# Mutating a nanobody against a DinB superfamily protein

The target is a DinB superfamily protein from Actinomycetes.

Target sequence: MTWSIPRTTTGAERRLLESALDRNRAELVNTVRGLSEVEARRRLVASPTTPIGLLKHAAVAERIWFQHVLGRVPRSECDGGTTAGDTSFVVDDNETVADVIAEFERASERSRVIAAGFDLDDTTTHPDLGEVNLRFIYLLLIEDFARHAGHGDILREQIKHPAAPATDDIE

Starting nanobody, numbered sequentially along the chain: QWQLVESGGGLVQAGGSLRLSCTASGFTFRFHQMGWYRQTAGNEREWVAFISKKGVALYADSVKGRFTISRDNAKNTVYLQMNSLKPEDTAVYYCAADPYSSWDLSWGQGTPVTVSS

Structure prediction before any mutation:
Amino acid sequence: MTWSIPRTTTGAERRLLESALDRNRAELVNTVRGLSEVEARRRLVASPTTPIGLLKHAAVAERIWFQHVLGRVPRSECDGGTTAGDTSFVVDDNETVADVIAEFERASERSRVIAAGFDLDDTTTHPDLGEVNLRFIYLLLIEDFARHAGHGDILREQIKHPAAPATDDIE
Amino acid sequence: QWQLVESGGGLVQAGGSLRLSCTASGFTFRFHQMGWYRQTAGNEREWVAFISKKGVALYADSVKGRFTISRDNAKNTVYLQMNSLKPEDTAVYYCAADPYSSWDLSWGQGTPVTVSS
Repeated sequence: MTWSIPRTTTGAERRLLESALDRNRAELVNTVRGLSEVEARRRLVASPTTPIGLLKHAAVAERIWFQHVLGRVPRSECDGGTTAGDTSFVVDDNETVADVIAEFERASERSRVIAAGFDLDDTTTHPDLGEVNLRFIYLLLIEDFARHAGHGDILREQIKHPAAPATDDIE
Repeated sequence: QWQLVESGGGLVQAGGSLRLSCTASGFTFRFHQMGWYRQTAGNEREWVAFISKKGVALYADSVKGRFTISRDNAKNTVYLQMNSLKPEDTAVYYCAADPYSSWDLSWGQGTPVTVSS
């Protein structure tokens, strides 16, 4: 099946950045849509990466960059986890695929509302990177979400169309 | 020199309302994000609300639905409308221009708010 999400190909830089981020937001959701709870948690690579964990990470990234960094909301007041690193991929056993999709879509909508209050060149401070602006935040998340959507696409292909298993005896 | 002057505090009964004002001078107000903070004795200042230069507002969970931040760029003034006040809202209220990574020496004396049972 082909997902065809229309692209904005003209207009001001801000419109193009927003369209690119929204496209990658949709592609991330599509990597888990319709997977069972067991399928979404399969570990098909050496790392602990799972389809549902990639989407959870994206929700955390939305909150970190738009709520905490851009909007200056203290971590305790953000509407979900804001801890970077490996813990951002962790999904509780009681969270469903639908729950994580809803979490991510709420975080994305909050990001759109917050970003509307700023211009592309408005700066803020990241605790590790120093001064950053909204243009950088858009580019960073486009980059991060495109990478993880690509990871999710490959995992989903393996889940839905598994290759024949390699044999240990080939030597 | 950046200066921020808070006003409008006072004594009010629980369930009541107050409107705080903060008038800015010494900088170009319309280019800056603004915030409200509050402090009780012996505690750190607590974030209450934020307003971007384009008017997008964010709130602490404890005040959502009860408090409204707004700005009037023509008057160099940010407001905090506080409704349905609770005794927990008792504090000295401060405004700040939010220079991303720095504290703000223009906190002044703030404006005290007391909410009685």

All structures and outcomes here are computed predictions, untested by experiment.

## Step 1: aspartate 98 to arginine, proline 99 to glycine

The calculation strongly disfavors this pair of CDR3 mutations. In the starting nanobody, Asp98 has no steady target contact and Pro99 only grazes the target's Arg72, yet the variant cannot be placed with confidence. Lost contacts explain little, though reversing a charge and removing a rigid proline may disturb the loop.

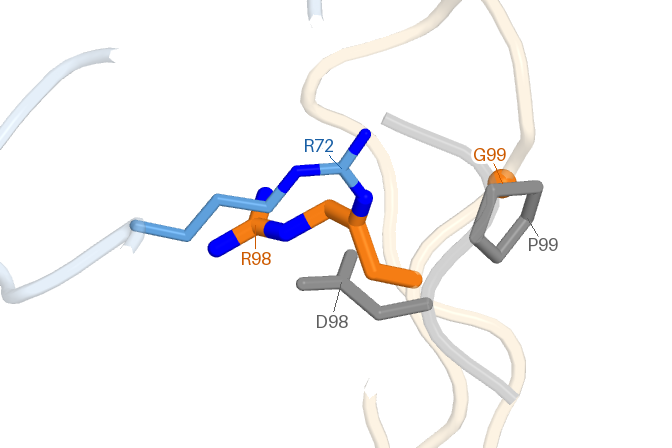
Aspartate 98 to arginine and proline 99 to glycine near target Arg72, with old side chains gray, new ones orange and target residues blue. These views use one predicted model apiece and draw its polar contacts as dashes; the text counts only contacts that most of the models share.

## Step 2: serine 52 to aspartate, aspartate 98 to glutamate, tyrosine 100 to glutamate

These mutations are expected to reduce affinity sharply. Beforehand, Ser52 in CDR2 hydrogen-bonds to the backbone of target Gly117 and rests against it and Phe118, while the binder's Tyr100 lies on target Arg72. No reliable pose emerges afterward, perhaps because the snug site at position 52 accommodates a charge poorly.

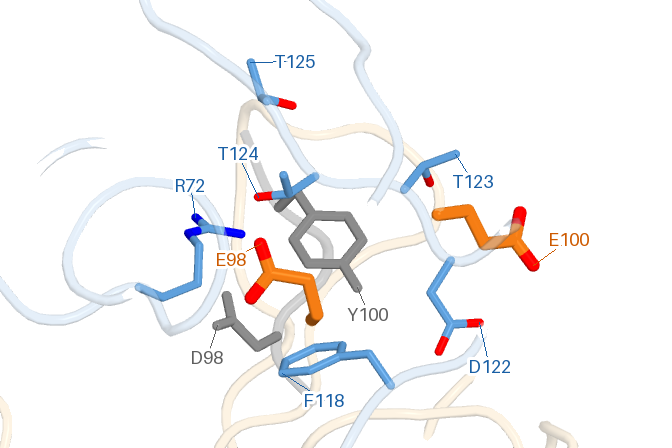
Tyrosine 100 to glutamate and aspartate 98 to glutamate, overlaid on the earlier pose near target Arg72 and Thr124.

## Step 3: lysine 54 to serine, valine 56 to isoleucine, aspartate 98 to glutamate

By the score, this variant is far inferior to the start, and its position on the target is uncertain. The original Lys54 forms a salt bridge with target Asp119, and the binder's Val56 sits against target Val113 and Gly117. Serine cannot supply that bridge, although any of the three mutations could be responsible.

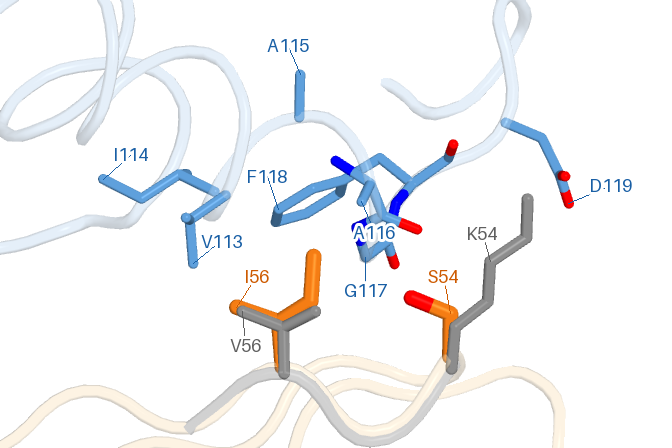
Lysine 54 to serine and valine 56 to isoleucine, overlaid on the earlier pose beside target Val113 through Asp119.

## Step 4: lysine 54 to arginine, tyrosine 100 to proline

The modelled interaction gets much weaker. Arginine keeps the charge that pairs with target Asp119, while proline removes the aromatic ring next to target Arg72 and constrains CDR3. Without a dependable pose, the cause stays open.

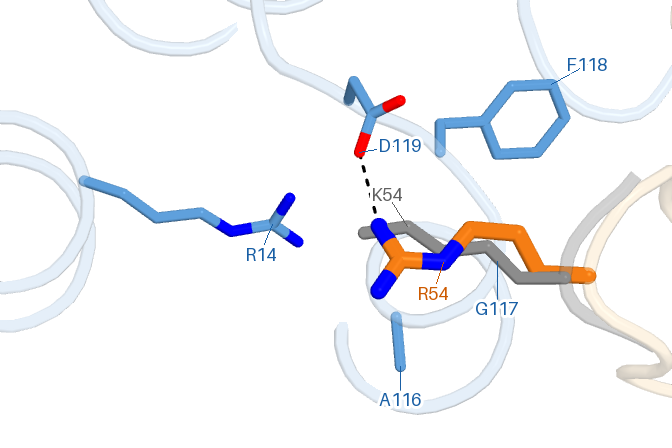
Lysine 54 to arginine near target Arg14, Phe118 and Asp119.

## Step 5: serine 52 to glycine, aspartate 98 to asparagine, serine 101 to aspartate

This combination is predicted to weaken binding greatly, so the start remains the working design. Glycine removes the hydroxyl beside target Gly117, asparagine neutralizes position 98, and aspartate puts a charge where serine meets target Thr125. No convincing complex forms to show which matters most.

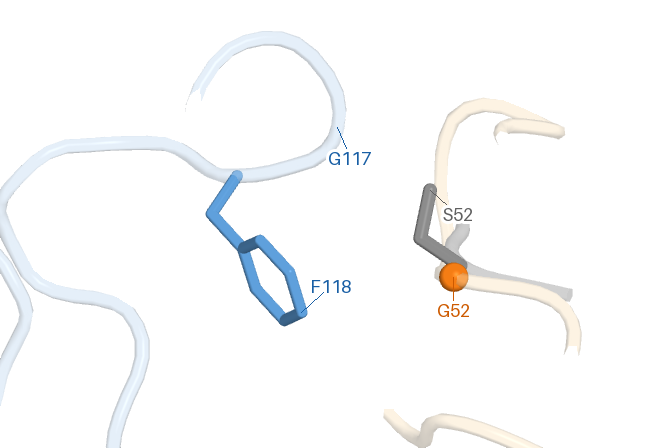
Serine 52 to glycine beside target Gly117 and Phe118.

## Step 6: histidine 32 to arginine, tyrosine 100 to proline

The calculation strongly favors this pair, and both mutations enter the working design. The contacts do not explain the gain. Neither histidine nor arginine at position 32 in CDR1 touches the target steadily, and Pro100 only brushes target Arg72, where Tyr100 offers packing and a backbone hydrogen bond. An effect on loop shape is possible. Since Pro100 also appears in step 4, its value seems to depend on the accompanying mutation.

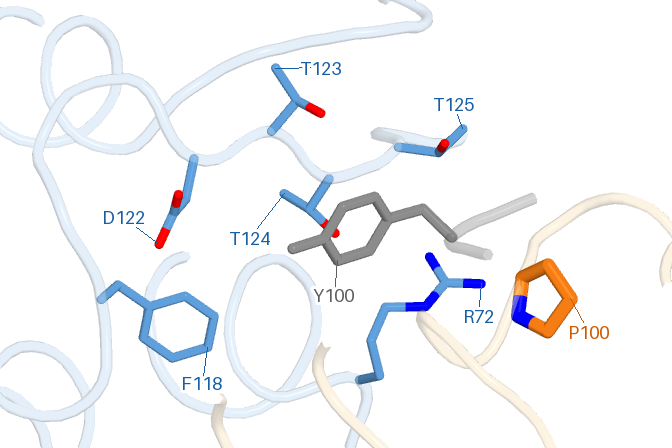
Tyrosine 100 to proline near target Arg72, Phe118 and Thr125.

## Step 7: glutamine 33 to tyrosine, lysine 53 to arginine, valine 56 to leucine

Affinity is expected to fall relative to the new working design. On the binder, Tyr33 adds contact with target Arg72, and Arg53 keeps the salt bridges to target Asp119 and Asp122. However, Leu56 trades target Val113 for Ile114, while the binder's Ser52 and Leu58 lose their packing on target Gly117 and Ile114, respectively. The larger side chains may unsettle the fit of CDR2.

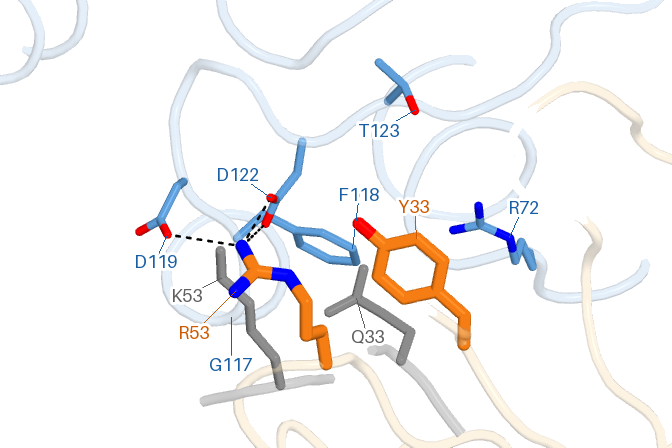
Glutamine 33 to tyrosine and lysine 53 to arginine near target Arg72, Phe118, Asp119 and Asp122.

## Step 8: lysine 53 to asparagine, proline 99 to leucine, serine 101 to aspartate

This variant is inferior by the score. Neutral Asn53 replaces the salt bridges to target Asp119 and Asp122 with a hydrogen bond to Asp122, and the new Leu99 and Asp101 scarcely reach target Thr125. The binder's Arg32 and Asp98 gain hydrogen bonds to target Thr123 and Thr124, apparently too little compensation.

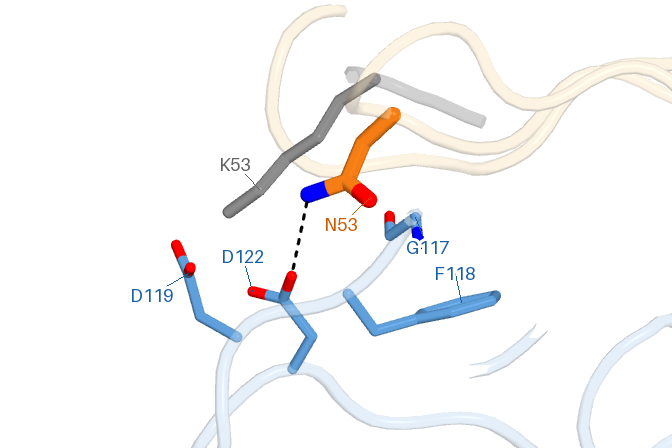
Lysine 53 to asparagine near target Asp119 and Asp122.

## Step 9: arginine 32 to histidine, lysine 53 to proline, serine 101 to arginine

Predicted binding weakens markedly. Pro53 gives up lysine's salt bridges to lie against target Phe118, and Arg101 has only glancing contact with target Thr125 and Glu131. The binder's Leu58 also loses target Gly71, and its Asp61 loses a hydrogen bond to target Glu77. Restoring His32 may undo part of step 6, though this position still has no steady contact.

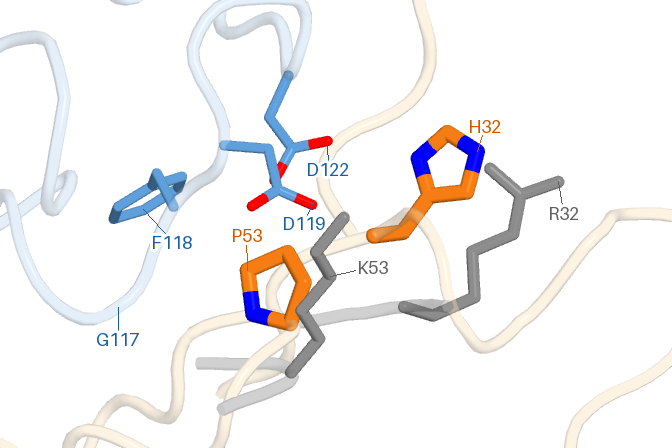
Lysine 53 to proline and arginine 32 to histidine, with target Phe118, Asp119 and Asp122.

## Step 10: phenylalanine 50 to isoleucine, serine 52 to threonine, serine 101 to phenylalanine

These mutations are disfavored by the calculation. Thr52 preserves serine's contacts, and Phe101 spreads across target His68, Val69 and Thr125. Ile50, however, loses the aromatic contact with target Phe118 and merely skims Gly71 through Val73. That loss may contribute, but the contacts do not single out a cause.

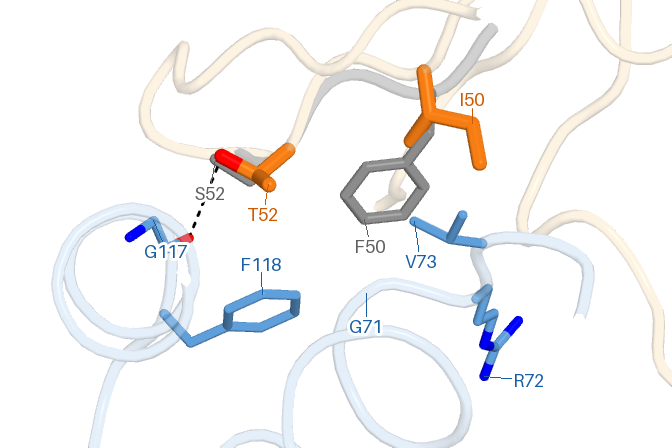
Serine 52 to threonine and phenylalanine 50 to isoleucine near target Arg72, Gly117 and Phe118.

## Step 11: lysine 54 to arginine, leucine 105 to phenylalanine

The modelled interaction gets weaker. Arg54 retains lysine's contacts and adds a hydrogen bond to the backbone of target Ala116, while binder position 105 has no steady partner before or after. The contacts leave the decline unexplained, a reminder that an extra hydrogen bond guarantees nothing.

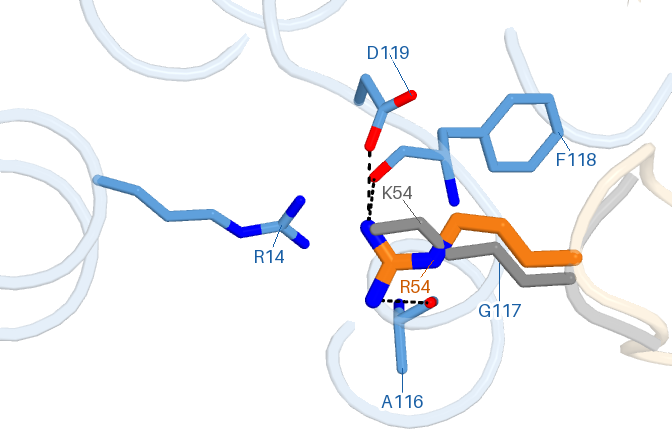
Lysine 54 to arginine beside target Arg14, Ala116 and Asp119.

## Step 12: glutamine 33 to arginine, lysine 53 to proline

Expected affinity is essentially unchanged, and the working design from step 6 stays. Arg33 hydrogen-bonds to target Thr124 and the Leu70 backbone, but lies near the like charge of target Arg72. Pro53 again exchanges salt bridges for packing on target Phe118, and the binder's Lys54 gains a backbone-to-backbone hydrogen bond with target Gly117. Gains and losses appear to cancel.

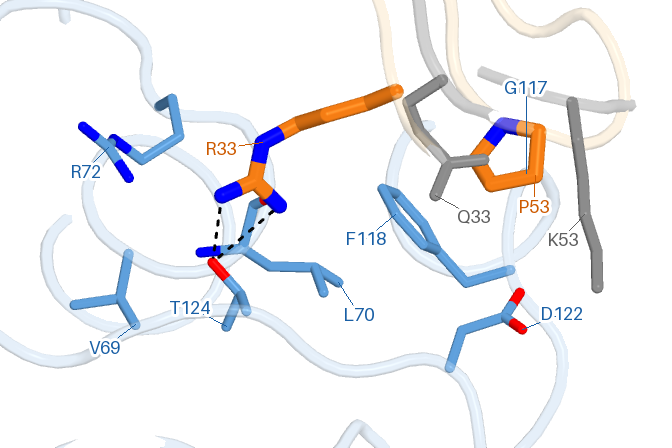
Glutamine 33 to arginine and lysine 53 to proline near target Leu70, Arg72, Phe118 and Thr124.

## Step 13: lysine 54 to valine, leucine 58 to glutamate

This pair is far inferior by the score and yields no trustworthy pose. Valine cannot replace lysine's salt bridge to target Asp119. Glutamate brings a charge to where leucine rests on target Gly71, Val73 and Ile114, a nonpolar patch on which shedding its water would probably be costly.

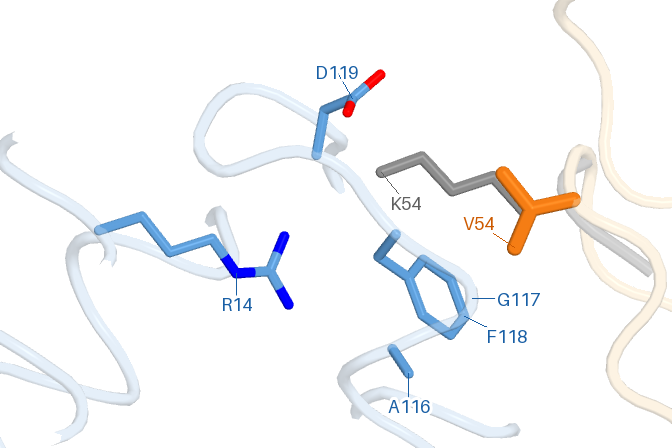
Lysine 54 to valine, overlaid on the earlier pose near target Phe118 and Asp119.

## Step 14: proline 99 to aspartate, serine 101 to histidine

Together, these mutations are predicted to weaken binding. His101 swaps serine's packing on target Thr125 for a hydrogen bond to target Glu131, and Asp99 remains marginal. The binder's Ser102 and Trp103 gain contacts, while its Phe50 leaves target Phe118. These mixed changes offer no clear explanation, though losing proline's rigidity may matter.

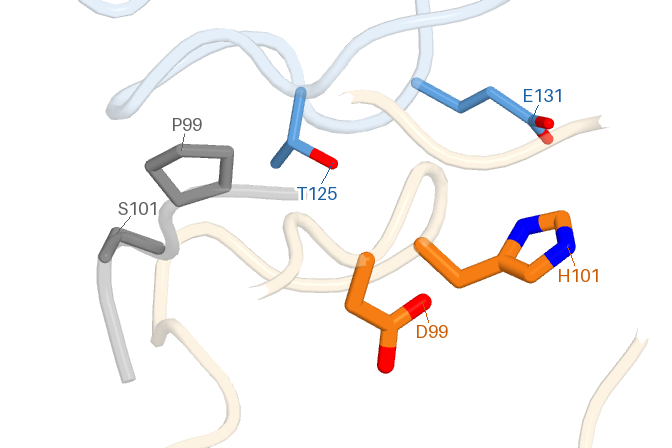
Serine 101 to histidine and proline 99 to aspartate near target Thr125 and Glu131, with the old binder overlaid on the new pose.

## Step 15: phenylalanine 31 to lysine, lysine 53 to proline, lysine 54 to arginine

The modelled interaction gets much stronger, and all three mutations join the working design. Lys31 just reaches target Asp122, whereas Phe31 has no steady contact. Pro53 rests on target Phe118, and Arg54 keeps the bridge to target Asp119 while pairing its backbone with that of target Gly117. The binder's Arg32 and Gln33 gain hydrogen bonds to target Thr123 and the Leu70 backbone. Its Phe50 leaves target Phe118, so that contact seems dispensable here.

Neither Pro53 nor Arg54 brings a gain in earlier combinations. They may cooperate, or Lys31 may restore positive charge near target Asp122 as Lys53 departs, but no variant separates these ideas.

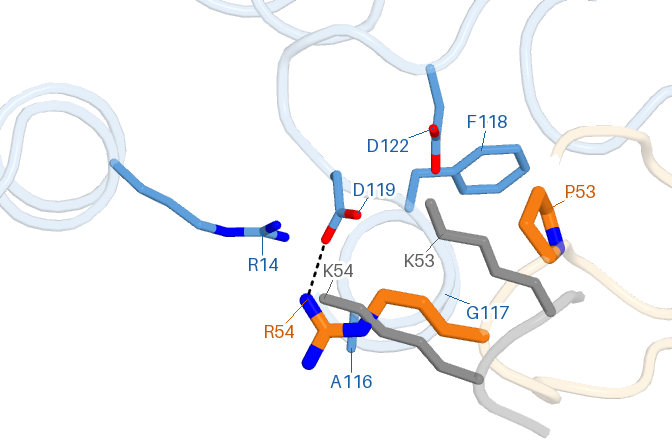
Lysine 54 to arginine and lysine 53 to proline near target Gly117, Phe118, Asp119 and Asp122.

## Step 16: proline 100 to arginine, tryptophan 103 to glutamine

These mutations are expected to reduce affinity and are not kept. In the working design, Trp103 lies against target His68, Arg72, Thr125, His126 and Pro127, whereas Gln103 only grazes Thr125. Arg100 finds no steady partner, and the binder's Arg32 loses its bond to target Thr123. Removing the broad indole ring is the likeliest cause.

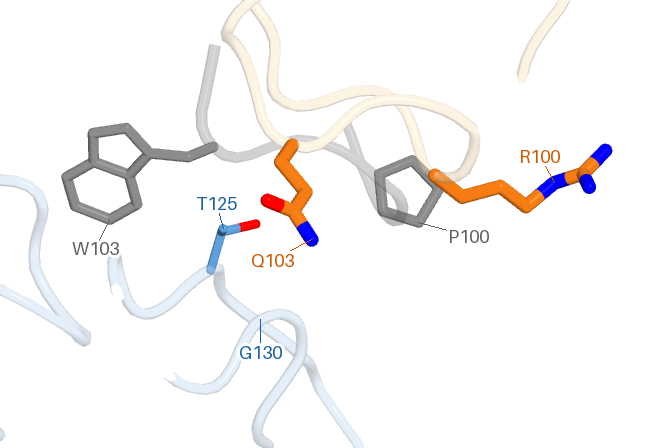
Tryptophan 103 to glutamine and proline 100 to arginine near target Thr125 and Gly130, with the old binder overlaid on the new pose.

## The resulting design

The best design comes from step 15 and is far superior to the start by the score. It carries Lys31, Arg32, Pro53, Arg54 and Pro100.

Final sequence: QWQLVESGGGLVQAGGSLRLSCTASGFTFRKRQMGWYRQTAGNEREWVAFISPRGVALYADSVKGRFTISRDNAKNTVYLQMNSLKPEDTAVYYCAADPPSSWDLSWGQGTPVTVSS

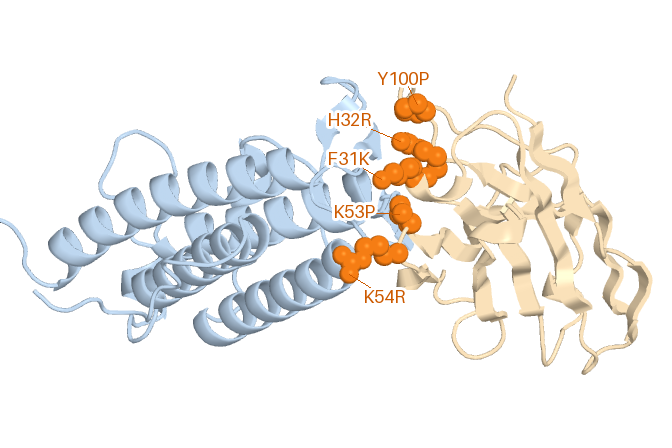
The final complex, with the target pale blue, the binder pale orange and side chains that differ from the start as orange spheres.

## What this target wants from a binder

Because mutations are always made in groups here, preferences at single positions are inferences. The predictions favor a CDR2 fitted closely to target Gly117, Phe118 and Asp119. On the binder, that means a small hydroxyl at 52, proline at 53 combined with arginine at 54 and lysine at 31, and nonpolar side chains at 56 and 58.

Elsewhere, the favored design uses Arg32 and Gln33 for hydrogen bonds, and framework Trp47 to cover target Val73 and Pro74. Its CDR3 supplies a large aromatic ring at 103, prolines at 99 and 100, and Asp98, which forms a salt bridge with target Arg72 in the final complex.

The predictions disfavor combinations that put an acid at binder position 52 or 58, remove the positive charge at 54, or replace Asp98, Pro99, Ser101 or Trp103. They also favor judging mutations together, since a residue from a disfavored variant can belong to a strongly favored one.